Tuning a minibinder against a Bifidobacterium leucine rich repeat variant

The target, a leucine rich repeat variant from Bifidobacterium longum: MDDWHDRVLALLDGSGDARRAAFDPNPVVRAHAAGMPLPDRVVERLADDPAACVRARVAARPGLDAALMSTLAHDRDARVRRVLATRTDLDAETLRVLGTDLDARVLEAAGFPERARLIRMLPVEPDGPDARRGFGWRR

The 75-residue starting binder: NEVEKAKEEFLEMIAEFNKKHPYLAKLVDNGEGDPEAASKYLSPEEIDILDDFFDMVEQGAEKIRREIAKQAAAQ

Modelled complex:
């Protein structure tokens, strides 16, 4: 049993050490540390964290630099890109990148609801005629 | 006080999640509950439950931060 929630509460009330928490074995604790004042080099490490919840928290930071914005706009996980897309300080190039996202929730967050609606209308896989006796099956 | 009440609500929400979803709670406790990492093992519904849980954790943390700020401003 891990008391990660106690370590989070300690960060919130100021009794915890954010720099130490940024290296916590539990990603929930690291994610909360990512929202706190930290040296730039630690923030850069958290932007490359294996846990998407940590990278998403970095994407929400005030004063995020343009290099990190660009990196996070190309993040492998749509949750990270969606959080970045909610920012009001995105530069035009980053916004353009997010506006071509294939994830409908990213598109909505970036301000492209019509594109999001169109993405949701696309079929997930090719039409498979269930009433037709085709022998090509998709796995 | 309102700060302590917000902390109690935060812990109650986590306790309710732990009771309702003991397998997912175990993954979170082990540091294995990040939805990206867990997507290989969990159903889409379980991923949605984890996503919702982390949203609730963030909302609870935000409420605690706001109450602390209110208390500091009143001093």
């Amino acid at each position: 049993m891990d008391d990660w929630h106690d370590r989070v509460l300690a960060l919130l009330d100021g009794s915890g050490d954010a720099r130490r928490a940024a290296f916590d074995p539990n990603p929930v604790v690291r994610a909360h540390a990512a929202g706190m004042p930290l040296p730039d080099r630690v923030v850069e490490r958290l932007a490359d964290d294996p846990a998407a919840c940590v990278r998403a928290r970095v994407a929400a930071r005030p004063g995020l630099d343009a290099a990190l914005m660009s990196t996070l706009a190309h993040d492998r996980d749509a949750r990270v890109r969606r959080v970045l897309a909610t920012r009001t300080d995105l530069d035009a190039e980053t916004l353009r990148v997010l506006g071509t996202d294939l994830d409908a929730r990213v598109l909505e967050a970036a301000g492209f609801p019509e594109r999001a609606r169109l993405i949701r209308m696309l079929p997930v896989e090719p039409d498979g005629p269930d009433a037709r006796r085709g022998f090509g099956w998709r796995r | 006080n309102e700060v302590e009440k917000a902390k109690e609500e935060f812990l109650e929400m986590i306790a309710e999640f732990n009771k309702k979803h003991p397998y997912l709670a175990k993954l979170v406790d082990n540091g294995e509950g990040d939805p990206e990492a867990a997507s290989k093992y969990l159903s889409p519904e379980e991923i949605d439950i984890l996503d919702d849980f982390f949203d609730m954790v963030e909302q609870g943390a935000e409420k605690i931060r706001r109450e602390i700020a209110k208390q500091a401003a009143a001093q």

The site ran from a largely hydrophobic patch on the target (Trp4, His5, Leu9, Leu12, Val28), past Ala51, Ala52 and Cys53, to a charged edge bearing Arg55, Arg76, Asp77 and Arg79. Binder helices 1, 2 and 4 covered the patch, while a loop, helix 3 and part of helix 4 reached toward the edge.

All structures and binding changes here were computed, not observed. Each mutant was made from the incumbent, the best design so far, and its edits were carried forward only if it was predicted to bind better.

Mutant 1 was E36R/F53V. Binder Glu36 had formed salt bridges with target Arg55 and Arg76, and Phe53 had packed on target Trp4. This mutant was predicted to roughly match the incumbent. Both sets of contacts were lost, but binder Glu58 gained a salt bridge to target Arg57 and helix 4 picked up other packing, which may have compensated.

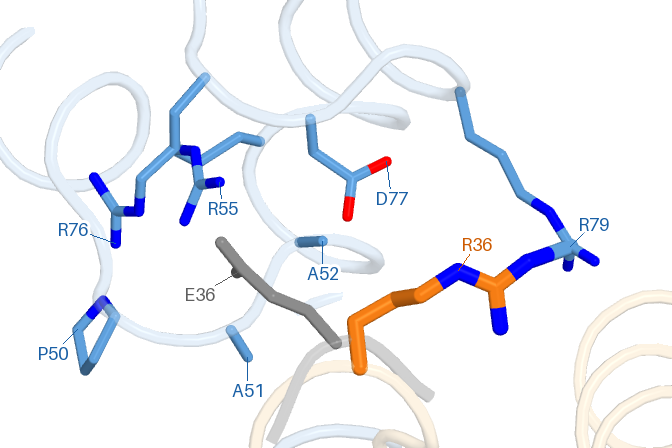
E36R near target Arg55, Arg76 and Asp77, with the old side chain gray, the new one orange and target residues blue. Here and below, any dashes link polar atoms that lie close in one sampled model; only those that persist from model to model count as bonds in the text.

Mutant 2 was V28F/D51I. Binder Val28 had packed on target Trp4, its backbone hydrogen-bonded to Asn26, and Asp51 had paired with target Arg79. The bottom line was much poorer predicted binding. No reliable pose emerged, so crowding by the ring and loss of the salt bridge were only candidate explanations.

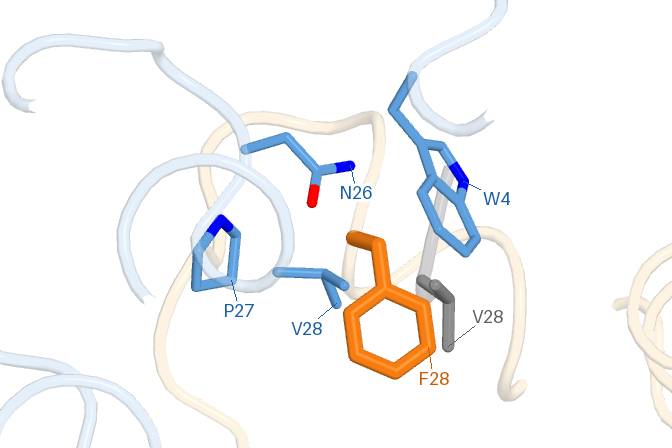
V28F beside target Trp4, Asn26 and Pro27.

Mutant 3, V28L/I68L, changed the same valine along with Ile68, which had rested on target Asp13. Predicted binding deteriorated sharply. The binder shifted, Leu28 met target Trp137 instead of Trp4, and binder Asp29 lost its hydrogen bond to Trp4. Leu68 only grazed the target. Leucine's different branching may have unseated helix 2.

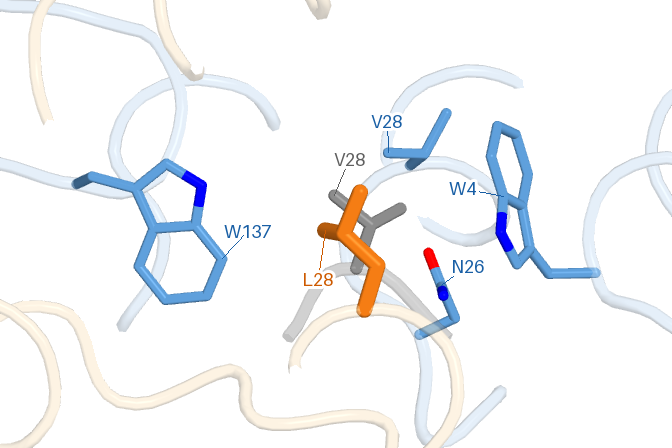
V28L with target Trp4, Asn26 and Trp137.

Mutant 4, V28F/R65Q, again replaced the valine against target Trp4, plus Arg65, which had packed on target Leu12 near the like-charged Arg57. Relative to the incumbent, computed affinity was greatly lowered. Gln65 kept Leu12, and Phe28 reached target Trp4, Val28 and Phe135, but the pose moved and binder Asp29 and Asp34 lost hydrogen bonds. Larger side chains at 28 seemed to displace their neighbours.

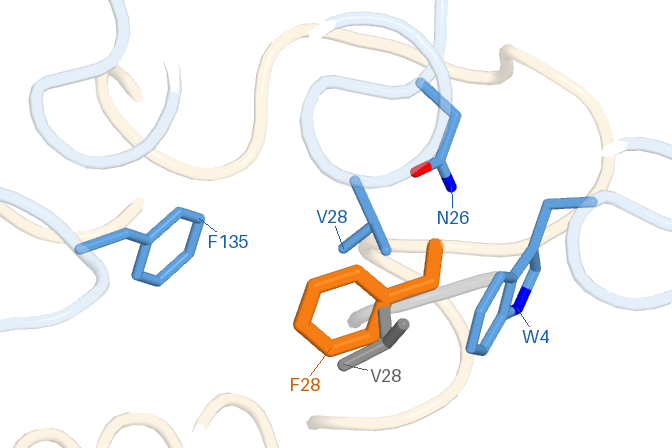
V28F among target Trp4, Asn26, Val28 and Phe135.

Mutant 5 was F10E/G31R. Binder Phe10 had packed on target Leu9, and the loop's Gly31 had brushed target Asn26 and Pro27. The pair was predicted to underperform the incumbent badly, and the complex could not be modelled with confidence. A charge against leucine or a bulky replacement for glycine could each have been responsible.

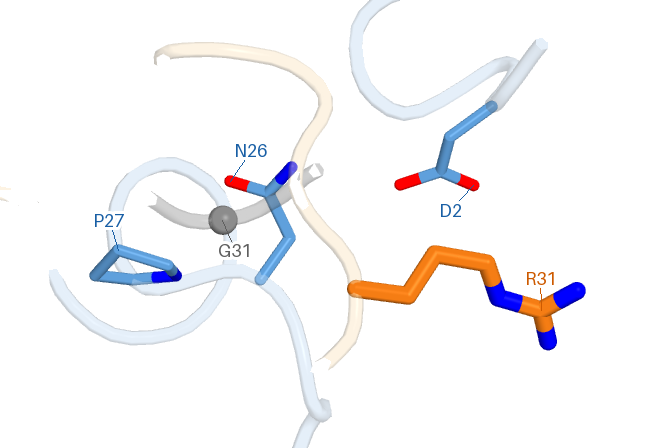
G31R, laid onto the incumbent's pose, near target Asn26 and Pro27.

Mutant 6, F10M/E58Q, replaced the ring on target Leu9 and a glutamate that had only skimmed target His32 and Arg57. The modelled result was poorer binding. Met10 still packed on Leu9 and Gln58 remained marginal, so the contacts did not explain the loss.

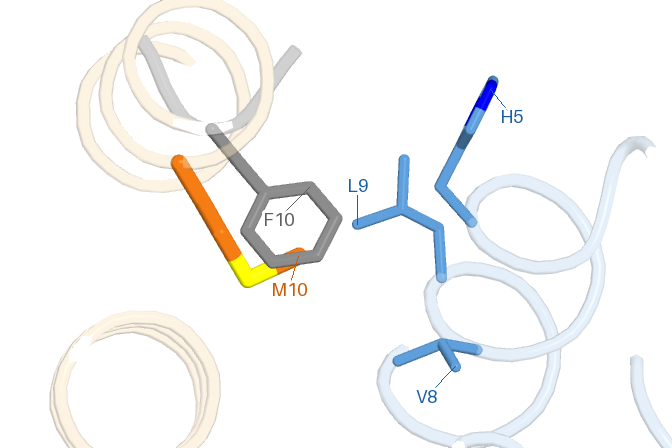
F10M facing target His5, Val8 and Leu9.

Mutant 7 was A37Q/E58M. Binder Ala37 had made no lasting contact, and Glu58 lay loosely by target His32 and Arg57. Predicted binding improved, making this the incumbent. Gln37 packed on target Ala51 and Met58 on His32, while binder Asp34 added packing on Cys53 and Arg65 left Leu12. Both new side chains plausibly filled underused space, though their shares could not be separated.

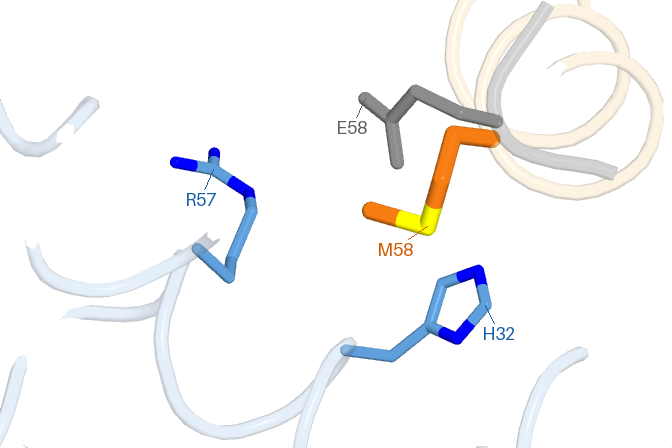
E58M beside target His32 and Arg57.

Mutant 8 was M13I/V28I. Binder Met13 had no regular partner on the target, whereas Val28 sat against Trp4. Computed affinity was neither clearly raised nor lowered. Ile13 stayed out of the interface, and Ile28 preserved both the Trp4 packing and the backbone bond to target Asn26. Isoleucine shares valine's beta branch, probably why it fitted where leucine and phenylalanine had not.

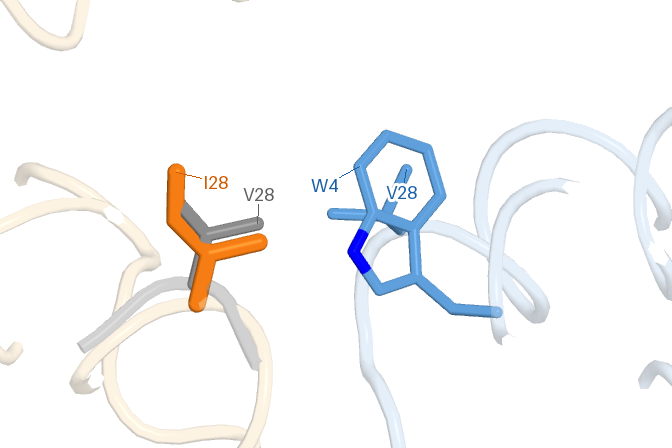
V28I against target Trp4 and Val28.

Mutant 9, F10E/P44G, removed the ring on target Leu9 and a proline that had packed on target Arg139. It was predicted to fall far short of the incumbent. Glu10 hydrogen-bonded to target His5, but neither it nor binder Leu11 now packed on Leu9, and Gly44 made no stable contact. The polar bond was apparently poor exchange for hydrophobic cover, and glycine may also have loosened helix 4.

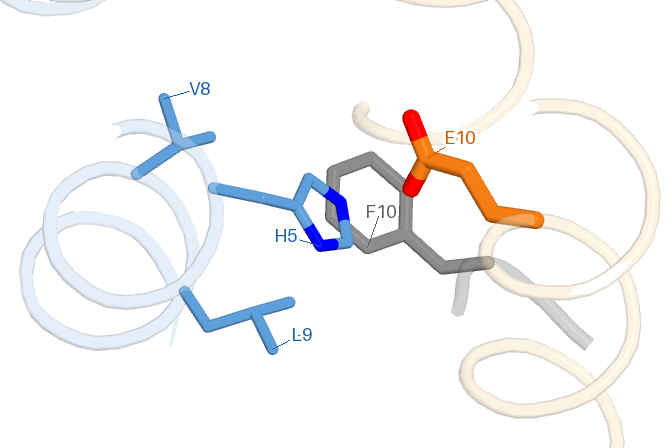
F10E facing target His5, Val8 and Leu9.

Mutant 10 was F10L/D34N. Besides Phe10 on target Leu9, it changed Asp34, which had packed on target Ala51 and Cys53 and hydrogen-bonded to the backbone of Ala52 and Cys53. The prediction was far poorer binding, without a trustworthy pose. A carboxylate suits backbone NH groups better than an amide does, but losing the ring might have mattered as much.

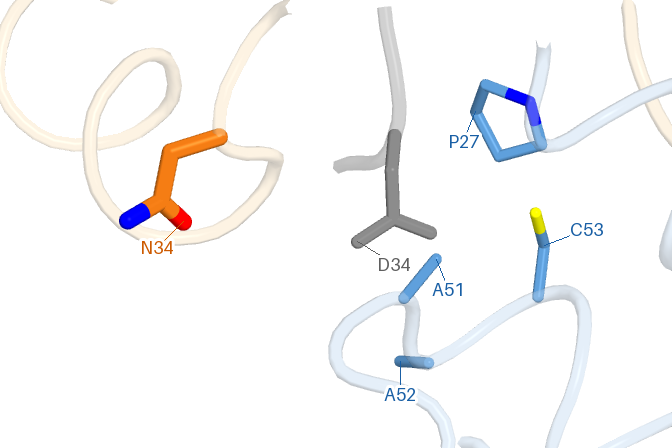
D34N, laid onto the incumbent's pose, by target Ala51, Ala52 and Cys53.

Mutant 11, F10M/E36A, replaced Phe10 on target Leu9 and Glu36, which had bonded to the target's Ala52 backbone, Arg55 and Arg76. Modelled binding deteriorated severely. Met10 kept Leu9, but Ala36 scarcely reached the target, and binder Ile14 lost target His5. Since arginine had been tolerated at 36, lost reach seemed likelier than lost charge to have added to any cost of F10M.

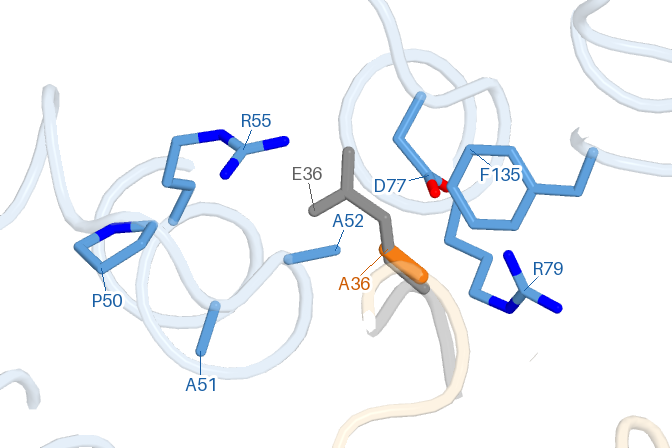
E36A near target Ala52, Arg55 and Asp77.

Mutant 12, E36Q/F53A, altered the glutamate bridging target Arg55 and Arg76 and the ring on target Trp4. Predicted affinity was lower than the incumbent's. Gln36 retained a hydrogen bond to Arg55, while Ala53 fell out of contact. Mutant 1 had shed the same salt bridges and ring without penalty, so those losses alone were not a sufficient explanation.

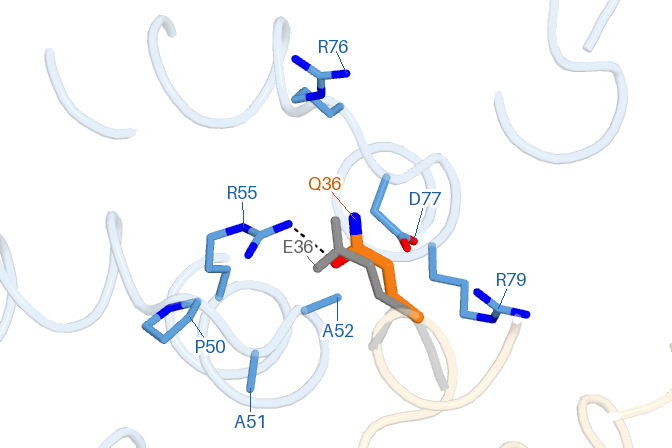
E36Q near target Ala52, Arg55 and Arg76.

Mutant 13 was I14F/F54L. Binder Ile14 had packed on target Trp4 and His5, and Phe54 on target Val28 and Cys53. This binder was predicted to perform about as well as the incumbent. Phe14 kept both partners, whereas Leu54 made only glancing contact. Either both positions were forgiving or the effects cancelled.

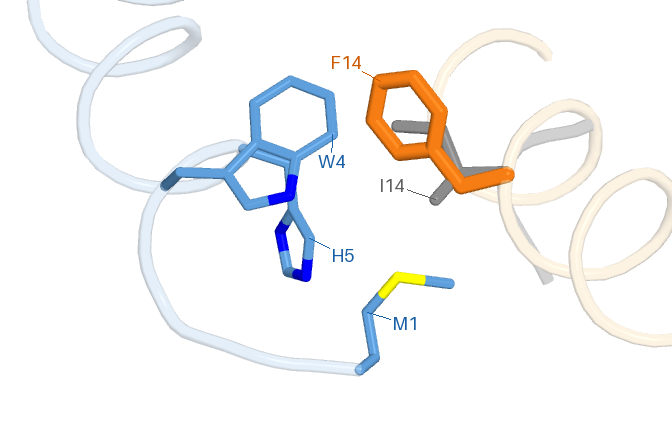
I14F beside target Met1, Trp4 and His5.

Mutant 14 was I47M/A61L. Binder Ile47 had hardly reached target Arg79, and Ala61 had packed on target Leu12. The computed verdict was poorer binding. Met47 found no partner, although Leu61 touched target Val8, Leu12 and His32. The added contacts did not account for the decline; perhaps leucine was too large for the gap.

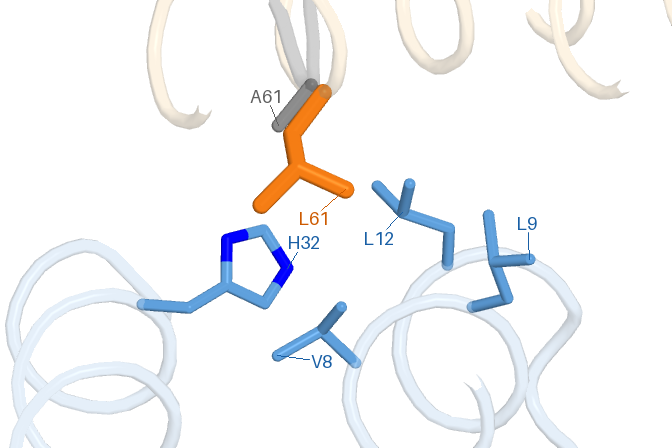
A61L among target Val8, Leu12 and His32.

Mutant 15 was L11W/I68L. Binder Leu11 had packed on target His5 and Leu9, and Ile68 on Asp13. Predicted binding worsened greatly. Trp11 kept its partners and added target Asp6, but Leu68 was left barely in contact and binder Lys7 lost its salt bridge to Asp13. The indole may have displaced helix 1, though I68L had also featured in mutant 3's large loss.

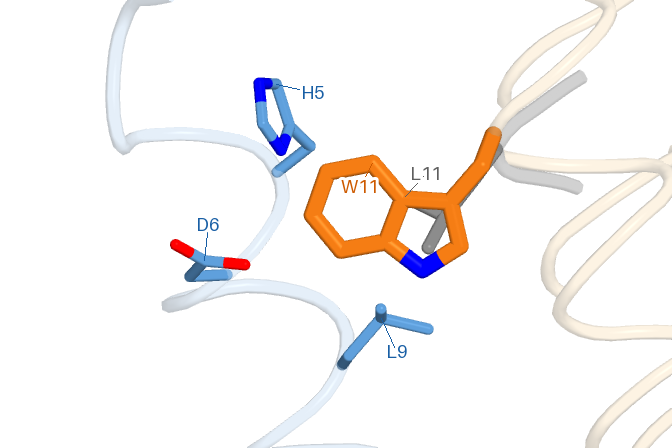
L11W against target His5, Asp6 and Leu9.

Mutant 16, D29E/D34A, changed the aspartates that had hydrogen-bonded to target Trp4 and to the Ala52 and Cys53 backbone, respectively. Against the incumbent, modelled affinity was reduced. Glu29 lost its bond and lay near the like-charged target Asp3, while Ala34 merely packed on target Pro27. Both sites probably depended on a short, accurately placed carboxylate.

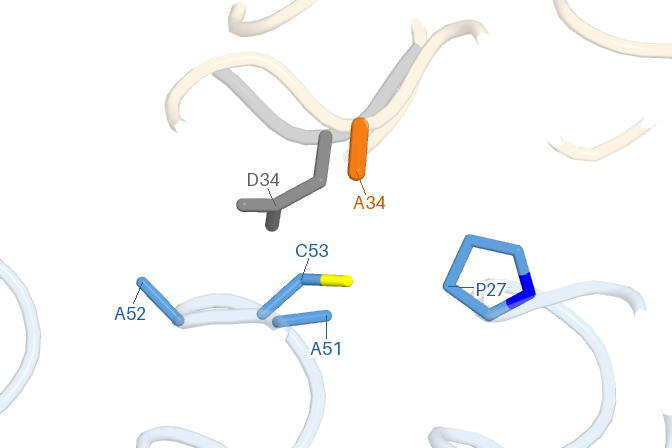
D34A near target Pro27, Ala52 and Cys53.

Mutant 17 was F10W/D51E. Binder Phe10 had packed on target Leu9, and Asp51 had paired with target Arg79. It was predicted to outperform the incumbent and took its place. Trp10 spread across target Trp4, His5, Val8 and Leu9, and Glu51 packed on Arg79 while keeping the salt bridge. Broader aromatic cover fitted the poor showing of mutants with smaller residues at 10, but the longer acid may also have helped.

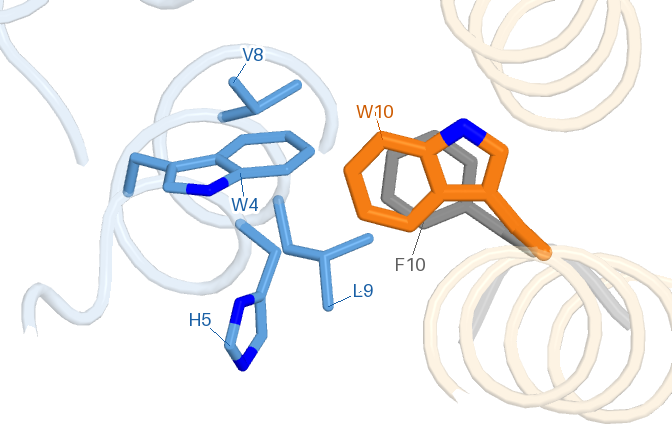
F10W facing target Trp4, His5, Val8 and Leu9.

Mutant 18 was F54H/A61S. Binder Phe54 had lain on target Val28 and Cys53, and Ala61 on target Leu12. The upshot was improved predicted binding, and both edits were kept. His54 held only Cys53, while Ser61 packed on and hydrogen-bonded to target His32. A small hydroxyl plausibly suited this gap better than leucine's bulk, although neither edit was tested alone.

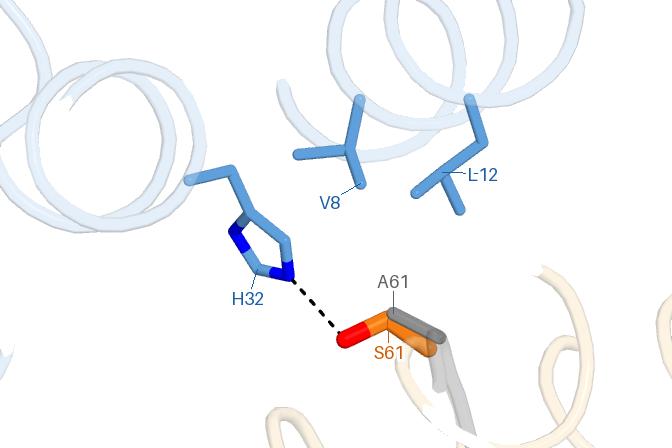
A61S near target Val8, Leu12 and His32.

Mutant 19 was P35R/E51K. Binder Pro35 had just brushed target Arg79, with which Glu51 had formed a salt bridge. Computed binding deteriorated. Lys51 lost contact, Arg35 only grazed target Asp77 and Arg79, and binder Glu36 came away from target Ala52. Two new positive charges were probably unwelcome beside this arginine-rich edge.

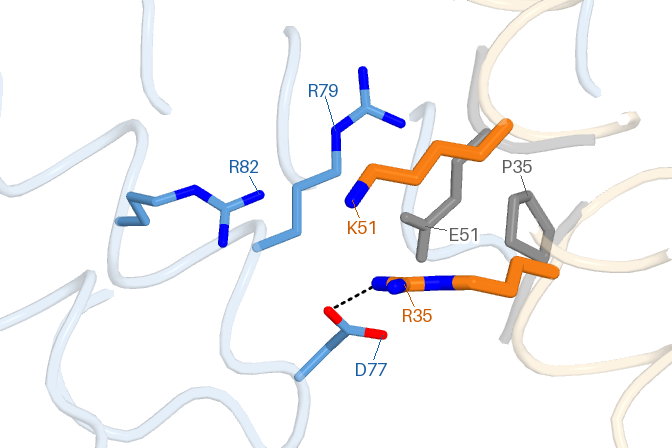
P35R/E51K near target Asp77, Arg79 and Arg82.

The best design was mutant 18, which combined F10W/A37Q/D51E/F54H/E58M/A61S. It had a confidently modelled interface and was predicted to bind far better than the starting binder.

Its sequence: NEVEKAKEEWLEMIAEFNKKHPYLAKLVDNGEGDPEQASKYLSPEEIDILEDFHDMVMQGSEKIRREIAKQAAAQ

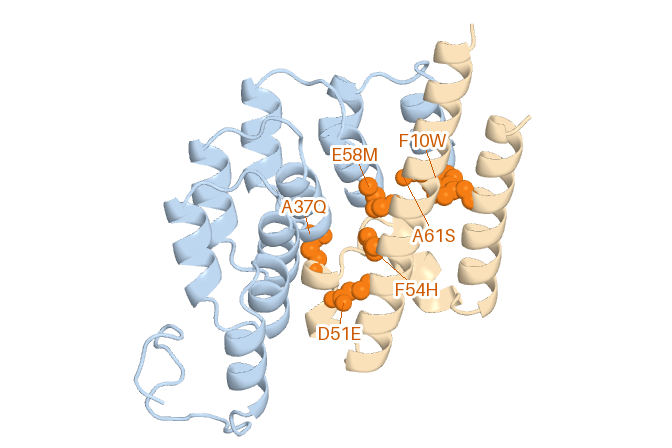
The final complex, with the target pale blue, the binder pale orange and side chains that differ from the start as orange spheres.

The predictions favored broad hydrophobic cover of the target's first helix: tryptophan at binder position 10, supported by Leu11, Ile14, Phe53 and Val57, with Ile64 and Ile68 on target Leu12. Position 28 suited a beta-branched valine or isoleucine against target Trp4. Aspartates at 29 and 34 supplied hydrogen bonds to Trp4 and the Ala52 and Cys53 backbone, with Gln37 packing on target Ala51 and His54 on Cys53. Target His32 was best served by binder Met58 and a small polar Ser61, and target Arg79 by glutamate at 51. Binder Glu36 paired with Arg55 and Arg76, although its charge appeared negotiable.

The predictions disfavored designs with smaller or charged residues at 10, leucine or phenylalanine at 28, extra bulk at 11 or 61, leucine at 68, altered aspartates at 29 and 34, or positive charge facing Arg79. Because edits came in pairs, each of these preferences remained an inference, best supported at the repeatedly varied positions 10 and 28.